# Side-chain swaps in a minibinder against a periplasmic protein

The target is a periplasmic protein, possibly a single domain of it: MHGRLYLIALLLAGPALASEPSRYSYDEAPTDGYMYAVRYKQAKLACESLPDDLEADYAKAMRLTKEANPEFERTFVKGLAADLRWRKPATPEDQHLECDQSQHALRVTVSLARQWFPGAW

The starting binder: SLAESRRRFEAAKTNSERAEVVREALVAEGGSPMDDAFQGFLFKVIRTLFLLDEKEEREREARR

Predicted structure:
Amino acid sequence: MHGRLYLIALLLAGPALASEPSRYSYDEAPTDGYMYAVRYKQAKLACESLPDDLEADYAKAMRLTKEANPEFERTFVKGLAADLRWRKPATPEDQHLECDQSQHALRVTVSLARQWFPGAW
Amino acid sequence: SLAESRRRFEAAKTNSERAEVVREALVAEGGSPMDDAFQGFLFKVIRTLFLLDEKEEREREARR
């Protein structure tokens, strides 16, 4: 119960949330494997294919994060198993929009990894 | 509204549903899924939801 109240406060605080750290911190984000899996799974569901450069960048971001995060594999497996309740959009235009948004979520995830592991990019 | 979003969040049965409530609330407040800040904040929200689930699971296992 109390944890849900913190999440509502995050909604209310929106743009004022603390910036992401400049270096990766496992102690703050032990479950990032889950997040990587969920975003990737959603993009694969929404898009017929992903650009090769985005696939490569996302794979690199995952590898770097996995090397820094002992829980990555375990939580990644949980993310792959997560029920996303995804439904195929009714029109090609809506599917294109979902794909674009999903690809953007991957690109932002890569951008965070670039900030966290600057020596590796 | 925030009150309506809170009711939906508390009624949700999965973290995927809760994350969707958060995304929709951000959009209703004028956010765009194509903004970098939007996706960064949503990343953090989903991260926190999963951490809470992991904590509850560890507590349940400790009681068994």
């Amino acid at each position: 119960m109390h944890g849900r109240l913190y999440l509502i406060a995050l909604l209310l605080a929106g743009p004022a949330l603390a910036s992401e750290p400049s270096r990766y911190s496992y102690d703050e984000a032990p479950t990032d494997g889950y997040m990587y899996a969920v975003r990737y799974k959603q993009a694969k569901l929404a898009c017929e294919s992903l650009p090769d450069d985005l696939e490569a960048d996302y794979a690199k971001a995952m590898r770097l994060t996995k090397e820094a995060n002992p829980e990555f594999e375990r939580t990644f497996v949980k993310g792959l198993a997560a029920d996303l309740r995804w439904r195929k959009p009714a029109t090609p235009e809506d599917q294109h929009l979902e794909c674009d948004q999903s690809q953007h979520a991957l690109r932002v995830t890569v951008s965070l990894a670039r900030q966290w592991f600057p020596g590796a990019w | 509204s925030l009150a309506e979003s809170r009711r939906r969040f508390e009624a949700a049965k999965t973290n995927s549903e809760r994350a969707e409530v958060v995304r929709e609330a951000l959009v209703a407040e004028g956010g765009s899924p194509m903004d970098d800040a939007f996706q960064g904040f949503l990343f953090k929200v989903i991260r926190t939801l999963f951490l809470l689930d992991e904590k509850e699971e560890r507590e349940r296992e400790a009681r068994r």

All structures here are models, and the effect of each swap on binding is computed rather than measured.

## The binder's loop and neighboring helices

What happens when binder Pro33 to Leu, in the loop, is paired with Phe41 to Tyr, in the third helix? Predicted affinity is lower, and the starting design remains the running best. Pro33 rests against target Gln101, while Phe41 has no consistent partner. The variant cannot be placed reliably on the target. Losing proline's rigidity may matter, but the swaps are not tested separately.

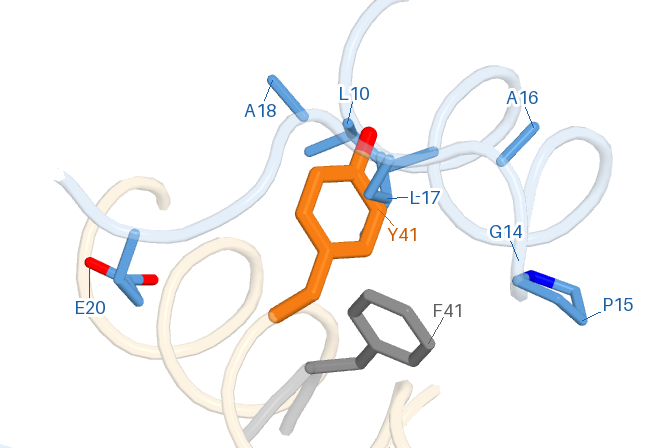
Phe41 to Tyr near target Leu10, Leu17 and Glu20, with the variant overlaid on the earlier pose, the old side chain gray, the new one orange and target residues blue. Only one of the repeated predictions is pictured each time, with dashes for its possible hydrogen bonds; some don't hold up in repeat predictions, and the text doesn't count them.

How does binder Phe50 to Met, in the third helix, fare alone? It gives lower predicted affinity and is dropped. The phenylalanine ring lies against target Thr31, Tyr34, Thr75 and Lys78; with methionine, the binder's position becomes uncertain. Both side chains are hydrophobic, so this patch probably prefers a broad, flat ring to a flexible chain.

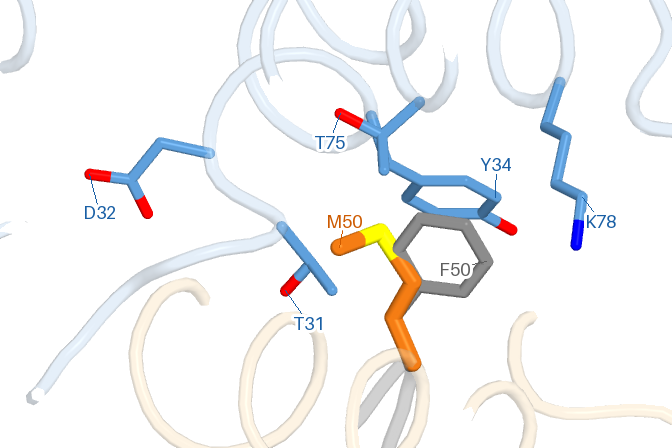
Phe50 to Met among target Thr31, Tyr34, Thr75 and Lys78, with the variant overlaid on the earlier pose.

What about binder Phe50 to His together with Pro33 to Lys? Predicted affinity is again lower, and no dependable arrangement emerges. Histidine offers a smaller, more polar ring to the patch around target Tyr34, while lysine replaces the compact proline beside target Gln101. Either could be responsible, and neither is kept.

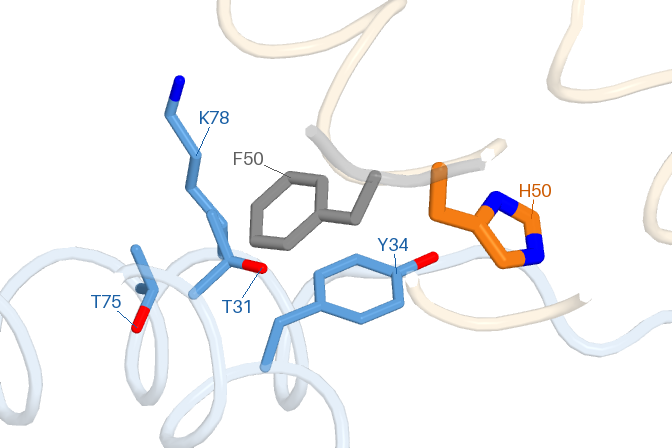
Phe50 to His among target Thr31, Tyr34, Thr75 and Lys78, with the variant overlaid on the earlier pose.

What follows from binder Phe9 to His, in the first helix, plus Met34 to Glu, in the loop? The pair is set aside with lower predicted affinity. Phe9 touches target Arg4 and Ile8. Met34 lies along target Gln101 and His104, with a backbone hydrogen bond to the latter. Both swaps make a nonpolar contact more polar, which may weaken packing, though the model is too uncertain to show new contacts.

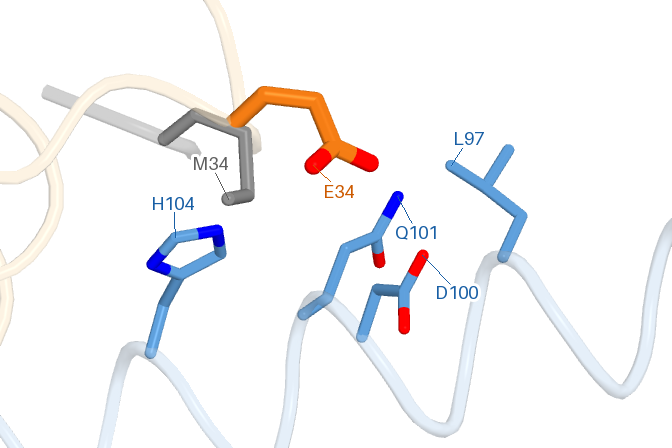
Met34 to Glu near target Leu97, Asp100, Gln101 and His104.

How does binder Met34 to Lys do by itself? Predicted affinity is lower here too, so the starting design stands. Lysine is long and flexible like methionine, yet the variant finds no well-defined position. The surface formed by target Gln101 and His104 seems to suit methionine's uncharged tip better.

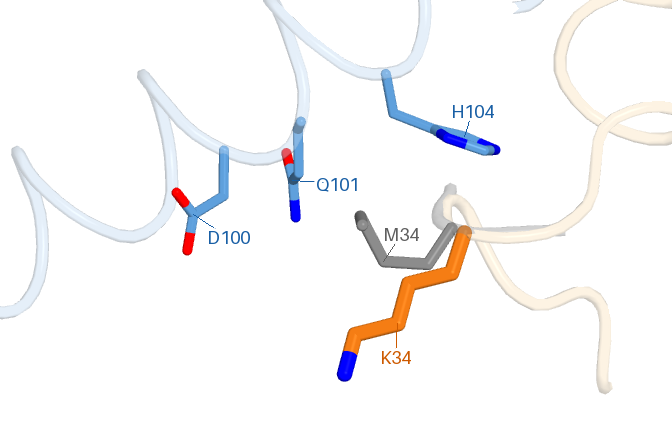
Met34 to Lys near target Asp100, Gln101 and His104, with the variant overlaid on the earlier pose.

## The middle of the third helix

What do binder Phe43 to Met and Ile46 to Leu do together? Predicted affinity is higher, and this variant becomes the running best. Met43 keeps the ring's contacts with target Met35, Arg39, Leu112 and Trp116 but leaves Asp32. Leu46 retains target Met35 and exchanges Tyr34 for Val38 as the binder shifts. A flexible methionine and a differently branched leucine may fit this largely hydrophobic surface better, though the credit cannot be divided.

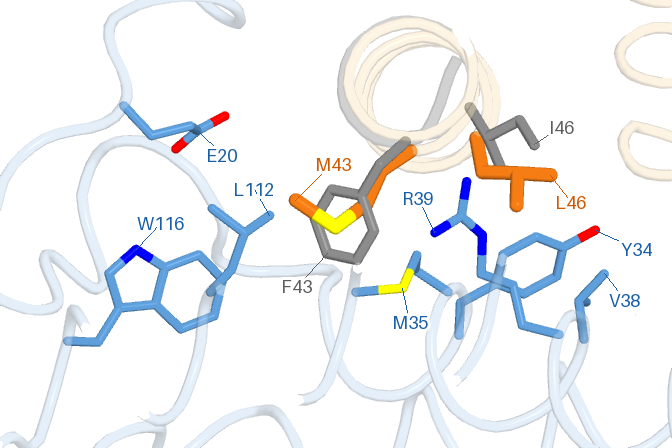
Phe43 to Met and Ile46 to Leu among target Tyr34, Met35, Val38, Arg39, Leu112 and Trp116.

And what of binder Leu42 to Met, close by? It too gives higher predicted affinity and joins the running best. Both side chains only graze target Arg39, so local contacts do not explain the gain. The binder moves somewhat and its Met34 now also reaches target Asp100, suggesting an indirect effect.

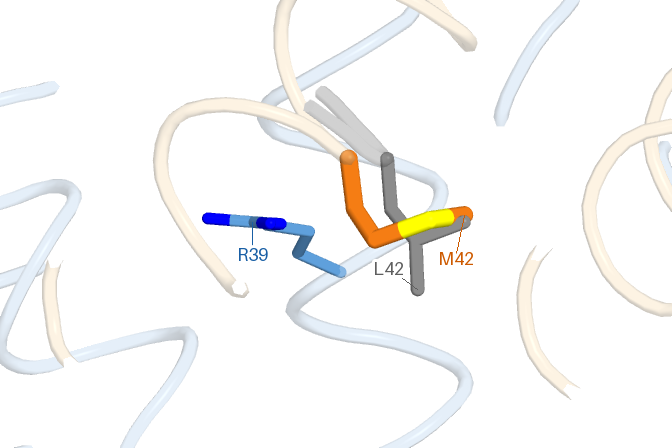
Leu42 to Met beside target Arg39.

## The first helix and nearby swaps

What is the effect of binder Glu10 to Tyr, in the first helix, with Met34 to Leu? Predicted affinity is far lower, and both are discarded. Neither residue at position 10 engages the target consistently. Leu34 meets target Asp94 and Leu97, and its backbone hydrogen bond moves from His104 to Gln101. Binder Arg47 gains target Met35, but binder Pro33, Asp36 and Gln39 all lose interactions. The loop appears to have slid from its site, although either swap could be the cause.

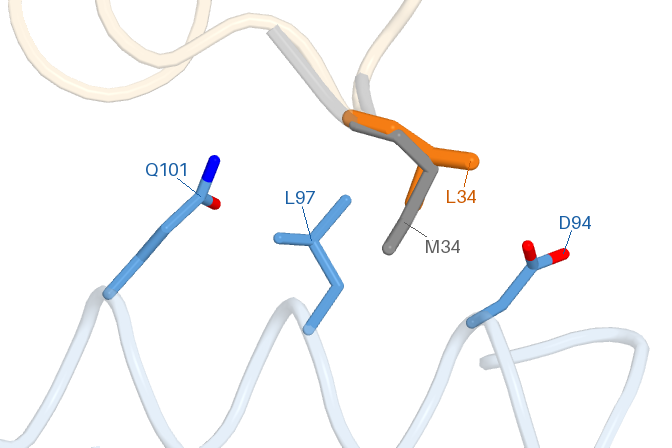
Met34 to Leu near target Asp94, Leu97 and Gln101, with the old binder overlaid on the new pose.

Suppose binder Glu10 to Tyr comes instead with Ala37 to Phe, in the third helix? This variant is also dropped, with much lower predicted affinity. Both positions previously lacked stable partners. Tyr10 now touches target Ala13 and hydrogen-bonds to its backbone, while Phe37 meets target His2 and Leu5. However, the binder shifts, pulling its Pro33 and Met34 off target Gln101. The added contacts apparently fail to repay that loss. Tyr10 is shared by both failures but is never tested alone.

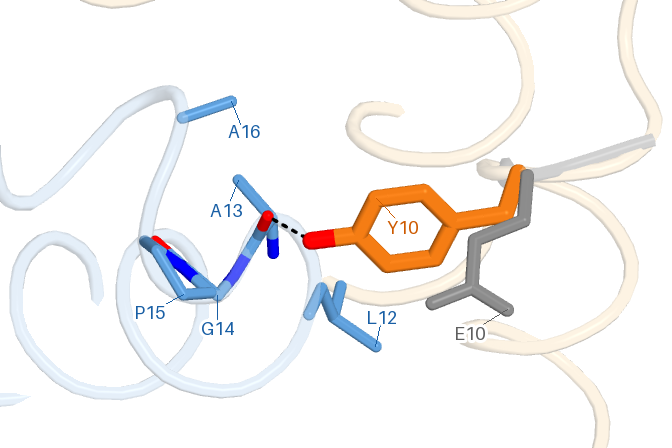
Glu10 to Tyr near target Leu12, Ala13 and Gly14, with the old binder overlaid on the new pose.

What does binder Arg6 to Ile, also in the first helix, do? Predicted affinity is lower, and arginine stays. Neither side chain makes lasting contact with the target, yet the binder adopts a different pose. The contacts offer no explanation; isoleucine may suit this helix less well.

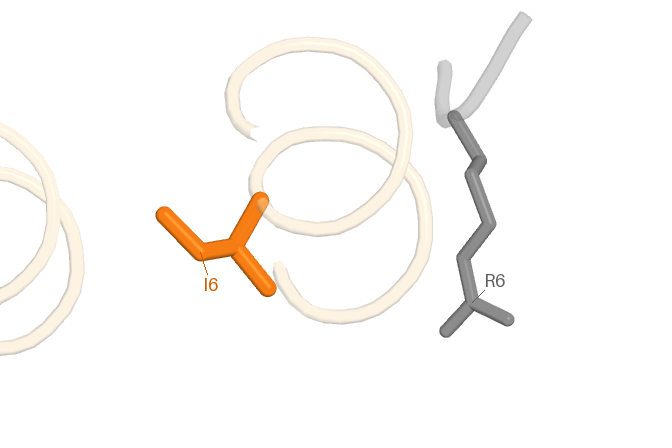
Arg6 to Ile, with the old binder overlaid on the new pose and no target residue close enough to draw.

## The second and third helices

How does binder Glu20 to Gln, in the second helix, combine with Leu51 to Phe, in the third? The result is far lower predicted affinity, leaving the running best unchanged. Glu20 lies against target Trp86 and forms a salt bridge with Arg87, while Leu51 touches target Thr31. The variant has no trustworthy placement. Glutamine cannot form that salt bridge, and phenylalanine may crowd the threonine.

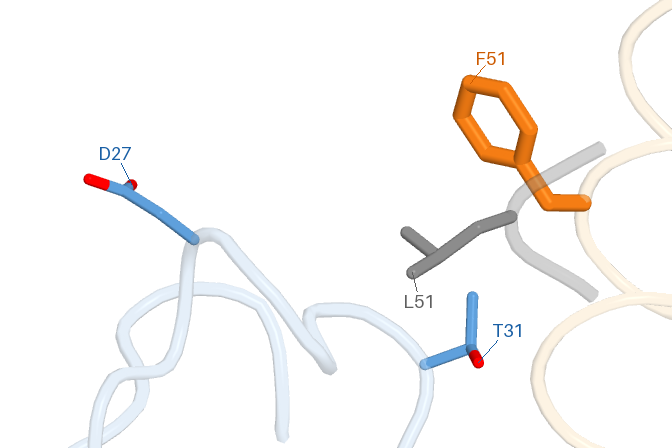
Leu51 to Phe near target Asp27 and Thr31.

What comes of binder Asp36 to Pro and Lys44 to Phe, both in the third helix? Predicted affinity is lower, and neither is retained. Asp36 hydrogen-bonds to target His104 and touches Val108, whereas proline merely brushes target Gln101. Phe44 keeps lysine's contact with target Leu17 but loses target Glu20 and a hydrogen bond to the Ser19 backbone. The binder shifts and gains contacts elsewhere, but its loop leaves target Asp100 and Gln101. The missing hydrogen bonds plausibly contribute.

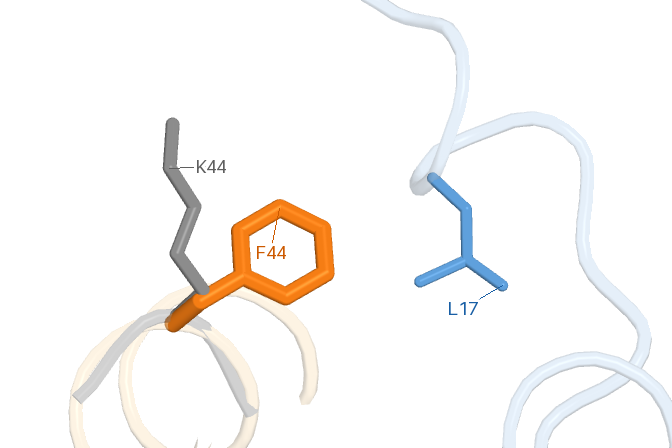
Lys44 to Phe beside target Leu17, with the old binder overlaid on the new pose.

What if binder Lys44 to Leu accompanies Glu20 to Met? This pair is likewise left behind with lower predicted affinity. Met20 gives up target Trp86 and Arg87 without finding another partner, and Leu44 holds only target Leu17. Both swaps remove a charged group that made a polar interaction, which hydrophobic side chains probably cannot replace here.

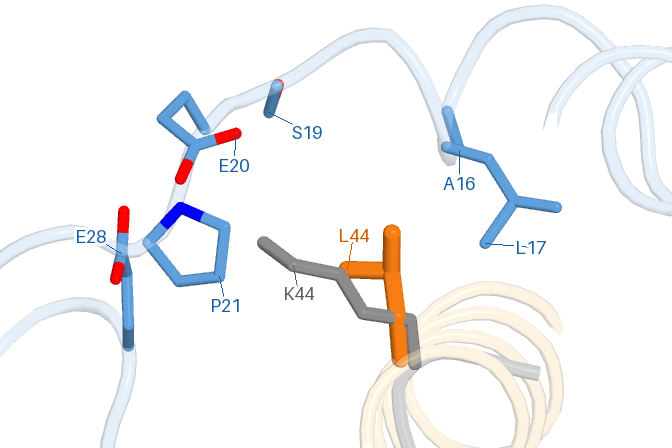
Lys44 to Leu near target Leu17, Ser19 and Glu20.

How do binder Leu26 to Val, in the second helix, and Phe50 to Arg fare? Predicted affinity is far lower, and both are rejected. The model cannot settle on a binding position. Valine shortens a side chain that reaches target Leu5, and arginine puts positive charge near target Lys78. The result fits a preference for phenylalanine at position 50, though only the methionine variant isolates that position.

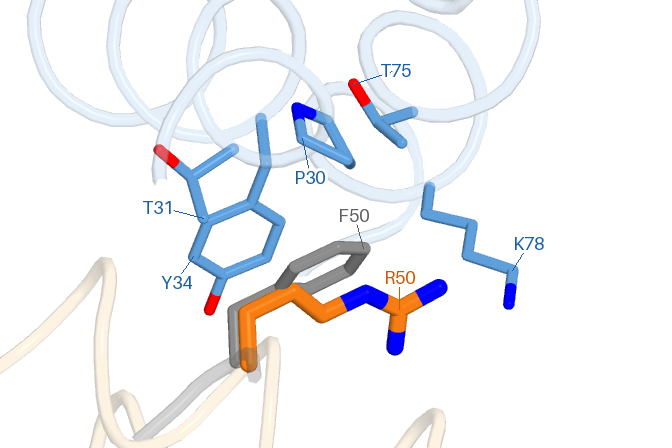
Phe50 to Arg among target Thr31, Tyr34, Thr75 and Lys78, with the variant overlaid on the earlier pose.

What happens with binder Ala19 to Val, in the second helix, and Gly40 to Ile, in the third? Predicted affinity is higher, and both enter the running best. Position 19 stays clear of the target. Gly40 skims target Val108, and isoleucine lightly touches Leu112 as well, while binder Met34 loses target Asp100. These small changes explain little. Replacing glycine may steady the helix, or the added bulk may improve packing.

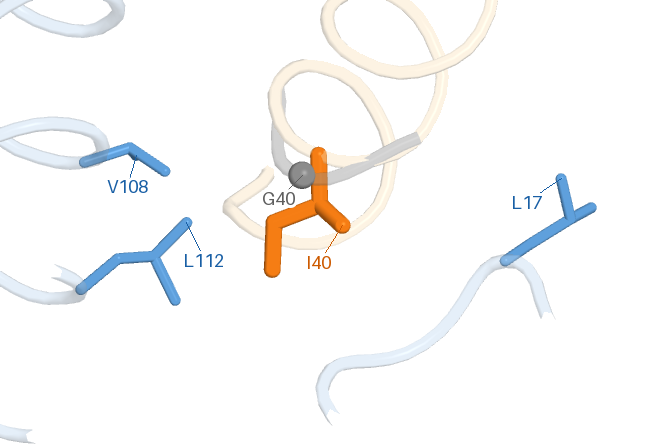
Gly40 to Ile near target Leu17, Val108 and Leu112.

What about binder Gln39 to Ala with Leu46 to Gly, both in the third helix? They give lower predicted affinity and are not kept. Gln39 hydrogen-bonds with target Arg39 and lies against Ala105 and Val108; alanine retains only Val108. Gly46 loses target Met35 and Val38, just grazing Tyr34. Binder Met34 regains target Asp100 as the complex shifts, but that seems too little to offset the lost packing and hydrogen bonding.

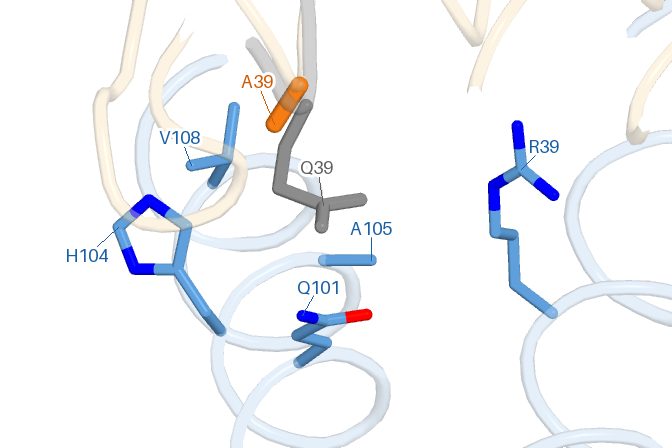
Gln39 to Ala near target Arg39, Ala105 and Val108.

How does binder Asn15 to Ile, in the second helix, fare with Arg47 to Lys, in the third? Predicted affinity is higher, and both are carried forward. Ile15 presses against target Tyr34, which asparagine hardly reaches. Lys47 keeps the salt bridge to target Asp32 and the contact with Thr31, and adds Met35, while giving up arginine's hydrogen bonds to Glu28 and Thr31. Binder Met34 recovers target Asp100, and binder Ser16 loses a hydrogen bond to the target's Asp83 backbone. Better nonpolar packing from either swap may outweigh those losses.

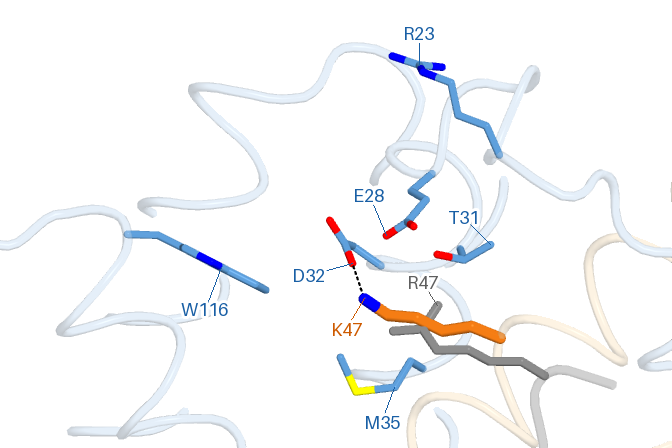
Arg47 to Lys near target Glu28, Thr31, Asp32 and Met35.

## The whole interface

That variant is the best overall, with a confidently modelled interface and far higher predicted affinity than the start. It carries Asn15 to Ile, Ala19 to Val, Gly40 to Ile, Leu42 to Met, Phe43 to Met, Ile46 to Leu and Arg47 to Lys.

Its sequence is: SLAESRRRFEAAKTISERVEVVREALVAEGGSPMDDAFQIFMMKVLKTLFLLDEKEEREREARR

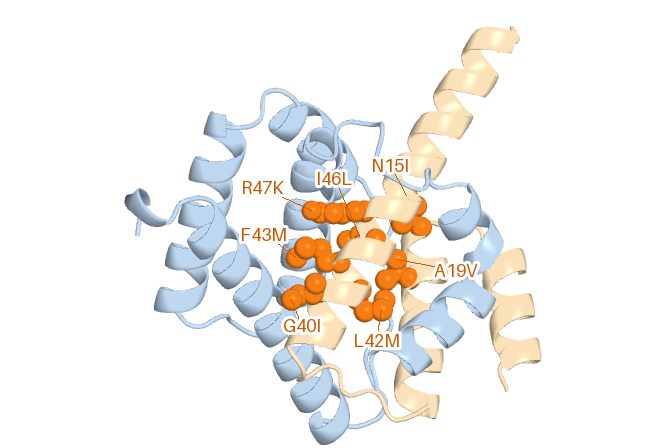
The final complex, with the target pale blue, the binder pale orange and side chains that differ from the start shown as orange spheres.

The predictions favor a hydrophobic face on the binder's third helix: Ile40 against target Val108, Met43 against Met35, Arg39 and Leu112, and Leu46 against Tyr34, Met35 and Val38. Binder Ile15 also covers target Tyr34. Those residues arrived in paired swaps, so their separate worth is uncertain. Single swaps give firmer support to binder Phe50 on the patch around target Tyr34, Met34 beside target Gln101 and His104, and methionine at position 42.

Around this core, the models retain polar partners: binder Asp36 for target His104, Gln39 for target Arg39, and Lys47 for target Asp32. Binder Glu17 and Glu54 also form salt bridges with target Arg85 and with Arg74 and Lys78 respectively, though neither was varied.

The predictions argue against replacing binder Phe50 or Met34 and, more tentatively, against trimming positions 39 and 46 or removing the charges at 20, 36 and 44. They also disfavor adding bulky contacts at the edge when these come at the cost of the loop's hold on target Gln101.